# A nanobody against a helical face of 7,8-dihydroneopterin aldolase

The surface covered by this nanobody (VHH) was formed by two helices and nearby loops of 7,8-dihydroneopterin aldolase from Eisenbacteria bacterium. It offered a patch of valines bordered by charged and polar side chains. All structures and changes in binding described here were computational predictions, and none was checked by experiment.

Target sequence: MDRMSLVNMVLFPRLGVTEWEKEGVNKVALDLDLYLDMEAAAREDRMSATVDYSEVYTRVQEVSKVRKYHLIESLTHDIVQTVFESFPQVVRVVARLRKKNLPFDANLDHVEVSLDRSR

Starting nanobody: QVQLQESGGGLVQAGGSLRLSCAKSGRTSGFSVMGWFRQAPGKEREFVAAISLLIGETNYADSVKGRFTILRDKGMNTAYLQMNSLEPEDTAVYYCAAGSILGVSLEEYQFWGQGTQVTVSS

Numbering runs sequentially along each chain, without an antibody scheme. In the starting model, the binder's CDR2 lay across target Glu62, Val63, Val66, Arg67 and Asp78. Binder Gly30 and Leu102 made backbone hydrogen bonds to target Glu62 and Val66, respectively, and framework Arg72 formed a salt bridge with target Glu85. Every mutation below was in the binder, and each variant was built on and compared with the running best.

## The CDR2 and CDR3 loops

The first variant, p.Leu106Ala, left computed binding about the same. Neither side chain at this CDR3 position kept up any contact with the target, so shortening it apparently cost nothing. The starting design remained the running best.

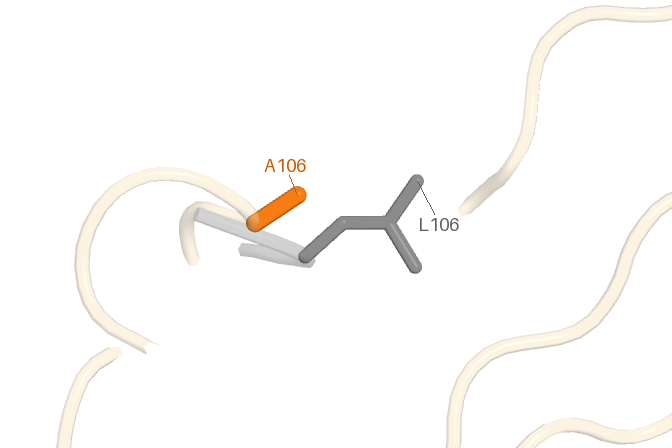
Close-up of p.Leu106Ala with no target residue near enough to draw; in the close-ups, old side chains are gray, new ones orange and target residues blue. Dashes in these pictures mark polar contacts in a single prediction; the text follows the consensus of the predictions, so the two can differ.

With p.Glu57Asp in CDR2, the ranking again stayed level, and the mutation was not kept. Glutamate had rested against target Arg67. The shorter aspartate formed a salt bridge with it but also sat near the negative target Asp78, so attraction and repulsion may have cancelled.

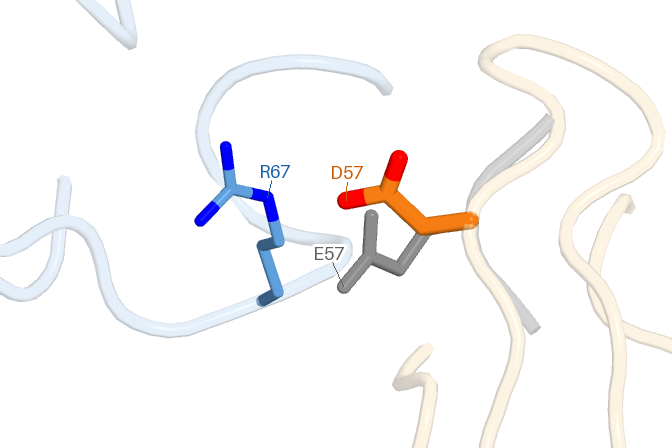
The p.Glu57Asp mutation, shown with target Arg67.

The p.Ser52Tyr variant ranked higher and became the running best. Serine at this CDR2 position had only grazed target Val66, whereas the tyrosine ring lay against both Val63 and Val66, probably shielding their nonpolar surface from water. Its neighbours adjusted too: binder Ile55 moved from those valines to target Gln81 and Thr82, binder Leu54 lost its hold on target Glu62, and binder Met76 reached target Glu85.

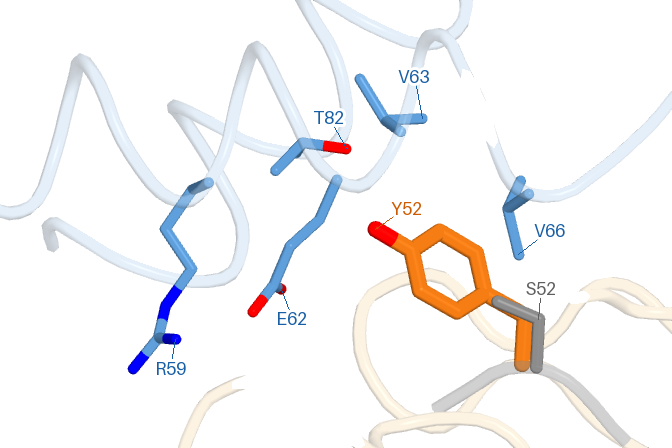
Position 52 in p.Ser52Tyr, with target Arg59, Glu62, Val63, Val66 and Thr82.

Predicted affinity was essentially unchanged by p.Ser100Thr in CDR3, which was set aside. Both residues merely brushed target Lys65 and Val66, so the extra methyl group found little to do. The contact between binder Met76 and target Glu85 disappeared without evident cost.

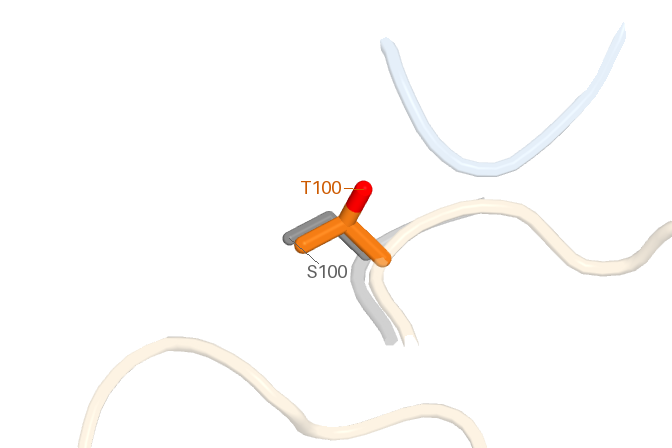
The p.Ser100Thr mutation, with no target residue in drawing range.

Computed binding went up with p.Leu54Ile, and this CDR2 mutation was carried forward. Leucine had hovered near target Arg59, Glu62, Thr82, Glu85 and Ser86, touching each only lightly. Isoleucine settled against Thr82. The two are equal in size, so the gain probably came from shape, with the branch nearer the backbone fitting this spot better.

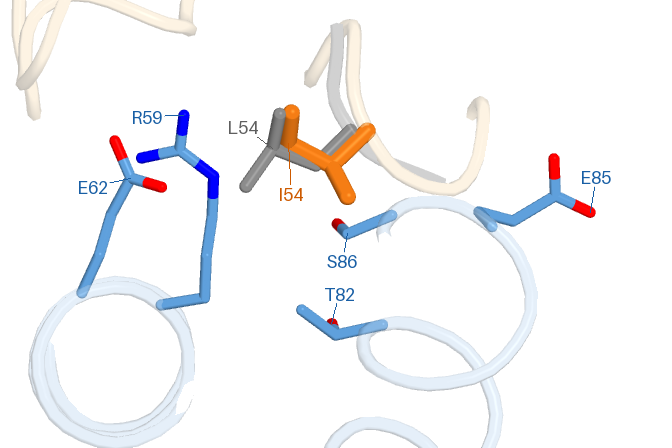
The p.Leu54Ile mutation among target Arg59, Glu62, Thr82, Glu85 and Ser86.

The calculation favored p.Ser29His + p.Glu57Ser + p.Ser100Thr, and all three entered the running best. In CDR1, His29 came lightly against target Glu55 and Thr58, where serine had made no lasting contact. Ser57 gave up the glutamate's salt bridge to target Arg67 but also removed a negative charge from beside target Asp78. Thr100 still only skimmed target Val66. Elsewhere, binder Tyr52 gained contact with target Glu62, and binder Ile54 with target Arg59. Relief of repulsion was a plausible contributor, but no single mutation could be credited.

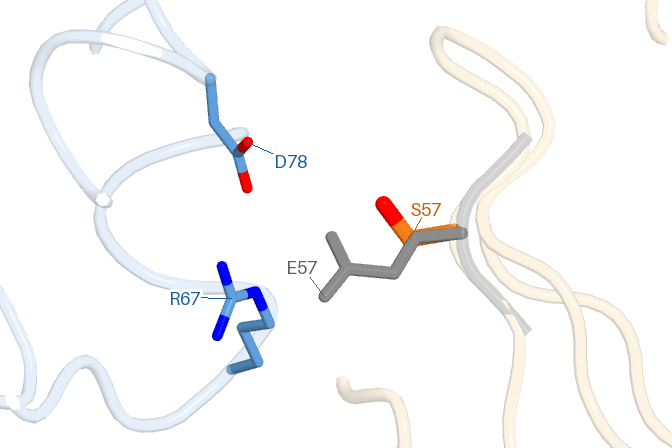
The p.Glu57Ser mutation, with target Arg67 and Asp78.

## Position 52 and the valine patch

Reverting with p.Tyr52Ser made predicted affinity far lower, and the running best stood. By this stage Tyr52 both covered target Val63 and Val66 and hydrogen-bonded to target Glu62. Serine kept only a faint touch on Val66. Binder Ser32 also lost its hydrogen bond to Glu62, and binder Ile54 and Ile55 slid toward Glu62 and Val63. A restored backbone bond from binder Gly30 to Glu62 did not compensate.

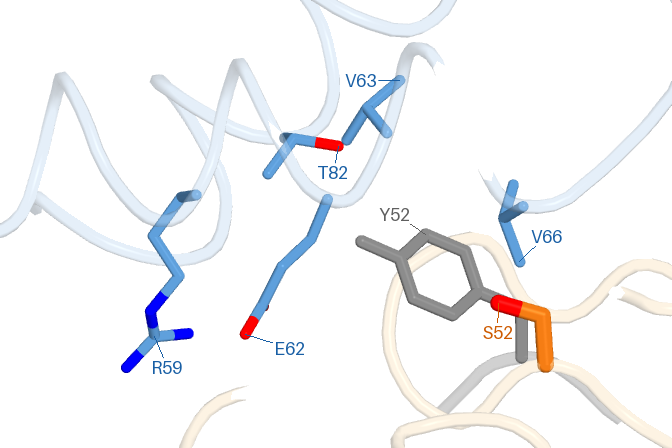
The p.Tyr52Ser reversion, with target Arg59, Glu62, Val63, Val66 and Thr82.

The p.Tyr52Leu variant also ranked far lower and was dropped. Leucine retained target Val66 but did not reach Val63, and its side chain could not hydrogen-bond to Glu62. Binder His29 and Gly30 bonded to that glutamate, while Ser32 let go. A hydrophobic side chain alone was apparently not enough here.

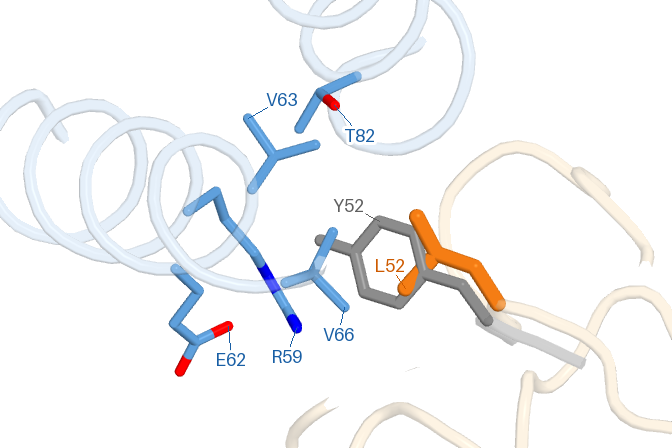
The p.Tyr52Leu mutation beside target Arg59, Glu62, Val63, Val66 and Thr82.

## CDR3 and the target loops

Computed binding fell sharply with p.Leu102Val, so leucine stayed. Both residues made the same backbone-to-backbone hydrogen bond with target Val66, and the contacts did not explain the drop. Valine's branching next to the backbone might have strained the loop, but that was only a guess.

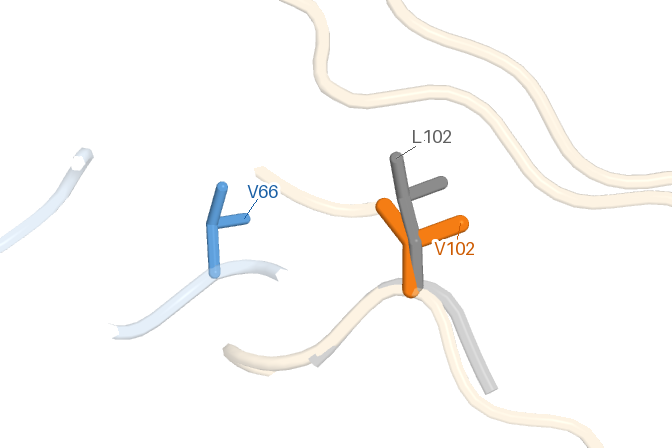
The p.Leu102Val mutation and target Val66.

Next door, p.Ile101Tyr was expected to help and became the new running best. Isoleucine had only skirted target Arg14, Lys65 and Val66, whereas tyrosine made firm contact with Arg14, Val66 and Arg67. An aromatic ring can lie along an arginine's aliphatic stem or its flat charged end, which likely suited this arginine-rich edge.

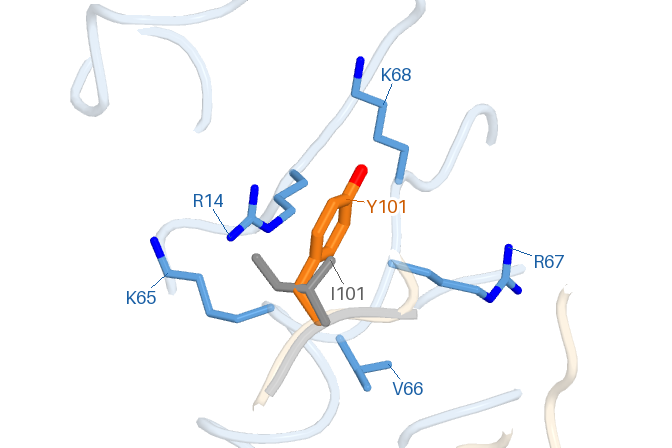
The p.Ile101Tyr mutation, with target Arg14, Lys65, Val66, Arg67 and Lys68.

## Around Glu62 and Arg14

The combination p.Ser32Tyr + p.Tyr52Ser + p.Ile54Leu was strongly disfavored by the calculation and was discarded. In CDR1, Tyr32 leaned on target Glu62 in place of serine's hydrogen bond, and Ser52 nearly lost touch with the valine patch. Leu54 traded target Arg59 and Thr82 for Glu62 and Val63, while binder Ile55 shifted from Gln81 and Thr82 to Val66 and Arg67. Removing Tyr52 alone had already caused a large predicted loss, so the effect of Tyr32 remained unknown.

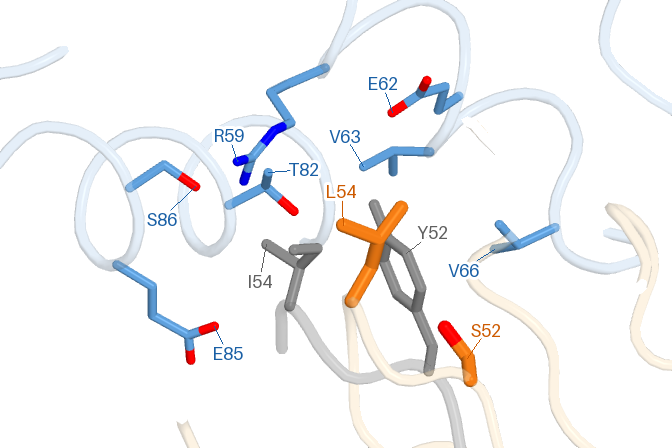
The p.Tyr52Ser + p.Ile54Leu mutations, with target Arg59, Glu62, Val63, Val66, Thr82, Glu85 and Ser86.

Predicted affinity was much lower for p.Tyr52Trp, which was not kept. Tryptophan covered both target valines and reached Asp78, but the hydrogen bonds to target Glu62 from positions 52 and 32 were gone. Binder Ile55 also lost target Thr82. Taken with serine and leucine, this suggested that the site wanted tyrosine's particular pairing of a moderately sized ring with a hydroxyl.

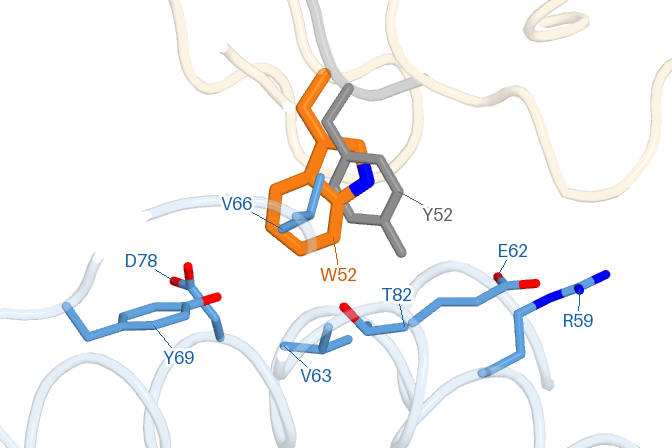
The p.Tyr52Trp mutation, with target Arg59, Glu62, Val63, Val66, Tyr69, Asp78 and Thr82.

The p.Tyr101Arg variant ranked lower, leaving tyrosine in place. The ring's contacts with target Arg14, Val66 and Arg67 vanished, and a positive charge now sat near Arg14. Lost contact and repulsion probably both contributed.

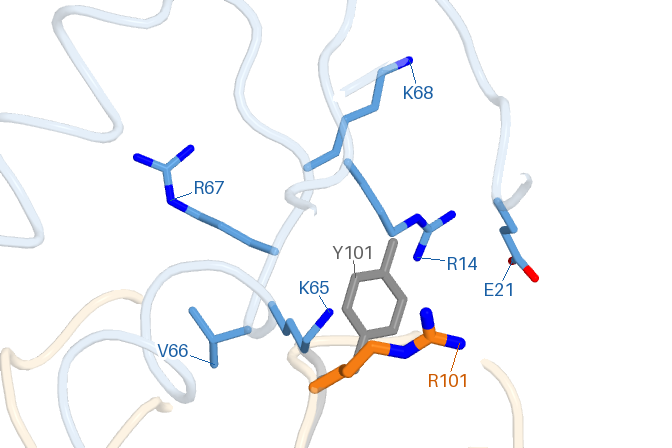
The p.Tyr101Arg mutation, with target Arg14, Glu21, Lys65, Val66, Arg67 and Lys68.

Three reversions together, p.Tyr52Ser + p.Ile54Leu + p.Tyr101Ile, sent computed binding far down and were rejected. Ser52 only grazed target Val66, Leu54 moved onto target Glu62, and Ile101 held only target Arg14. Binder Ile55 returned to the valines, and Ser32 lost its bond to Glu62. The salt bridge from binder Arg72 to target Glu85 reappeared without rescuing the design. The loss agreed with the single mutations, though it could not be divided among the three.

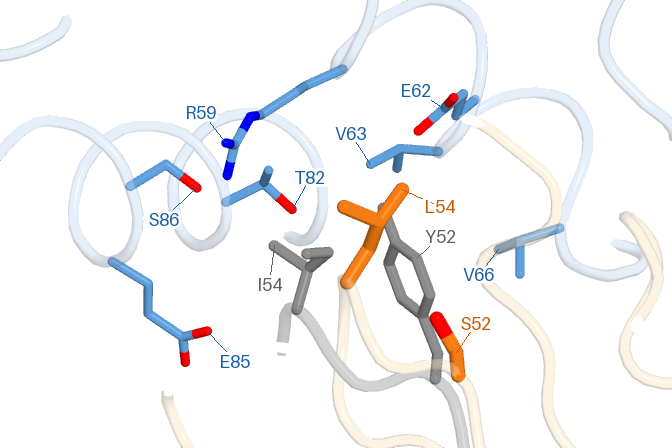
The p.Tyr52Ser + p.Ile54Leu reversions, with target Arg59, Glu62, Val63, Val66, Thr82, Glu85 and Ser86.

## CDR2 along the Asp78 to Ser86 helix

The p.Ser57Tyr mutation was expected to hurt and was not adopted. Serine had only brushed target Asp78, while tyrosine hydrogen-bonded to it and lay against both Asp78 and Arg67. However, binder Tyr52 lost its contact and hydrogen bond with target Glu62, which picked up the Gly30 backbone. The bulky newcomer seemed to gain local contacts by disturbing a more valuable one.

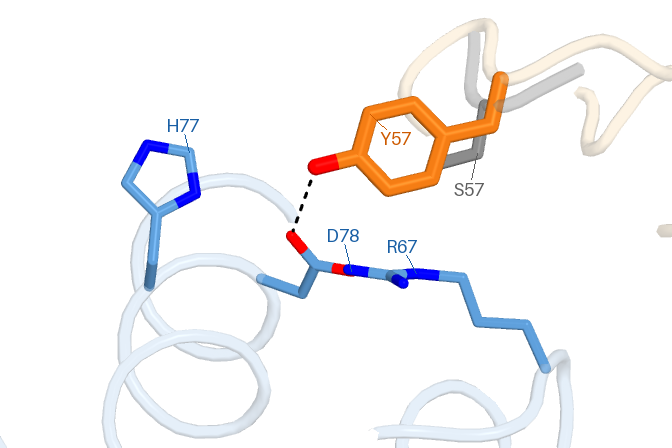
The p.Ser57Tyr mutation, with target Arg67, His77 and Asp78.

With p.Ile55Pro the design ranked far lower, and the running best was retained. Isoleucine had rested on target Asp78, Gln81 and Thr82. The proline variant could not be placed reliably on the target, so its contacts were unknown. Proline restricts the backbone and lacks an amide hydrogen, and it may have distorted CDR2 as well as removing a useful side chain.

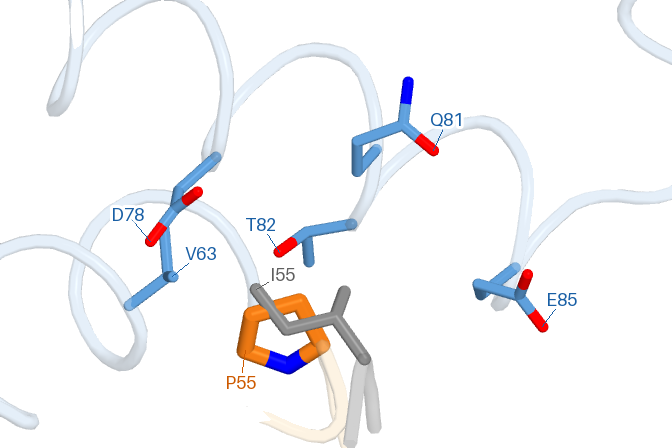
The p.Ile55Pro variant laid onto the earlier design's pose, with target Val63, Asp78, Gln81, Thr82 and Glu85.

For p.Ile54Gln, predicted affinity was lower, so isoleucine stayed. Glutamine kept contact with target Arg59 and hydrogen-bonded to Arg59 and Ser86, but it left Thr82. Binder Arg72 regained target Glu85, and binder Leu102 reached target Arg67. Polar groups must shed water to pair up, so the new bonds may have been worth less than the fit against Thr82, which leucine had also lacked.

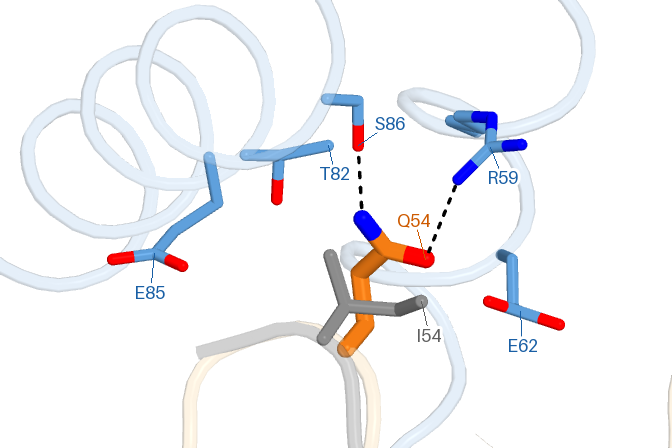
The p.Ile54Gln mutation, with target Arg59, Glu62, Thr82, Glu85 and Ser86.

## The whole interface

The best design overall was the one reached with p.Ile101Tyr. Relative to the start, it carried p.Ser29His + p.Ser52Tyr + p.Leu54Ile + p.Glu57Ser + p.Ser100Thr + p.Ile101Tyr. It ranked far higher than the starting nanobody, and its interface was modelled with confidence.

Final nanobody: QVQLQESGGGLVQAGGSLRLSCAKSGRTHGFSVMGWFRQAPGKEREFVAAIYLIIGSTNYADSVKGRFTILRDKGMNTAYLQMNSLEPEDTAVYYCAAGTYLGVSLEEYQFWGQGTQVTVSS

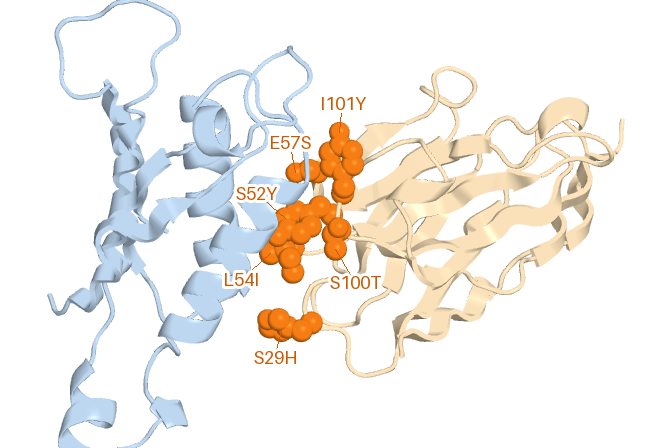
The final complex, with the target in pale blue, the binder in pale orange and side chains that differ from the start as orange spheres.

The predictions favored a binder built around Tyr52, which covered target Val63 and Val66 and joined binder Ser32 in hydrogen-bonding to target Glu62. Beside it, they favored branched nonpolar side chains, with Ile54 against target Arg59 and Thr82, and Ile55 against target Asp78, Gln81 and Thr82. In CDR3 they preferred an uncharged aromatic ring at 101, facing target Arg14, Val66 and Arg67. At 102, whose backbone bonded to Val66, they preferred leucine to valine.

The calculations argued against serine, leucine or tryptophan at 52, glutamine at 54, proline at 55, a bulky ring at 57 and a positive charge at 101. Positions 100 and 106 tolerated the changes tried. Extra hydrogen bonds and salt bridges around the rim did not raise predicted affinity when they came at the expense of the central fit.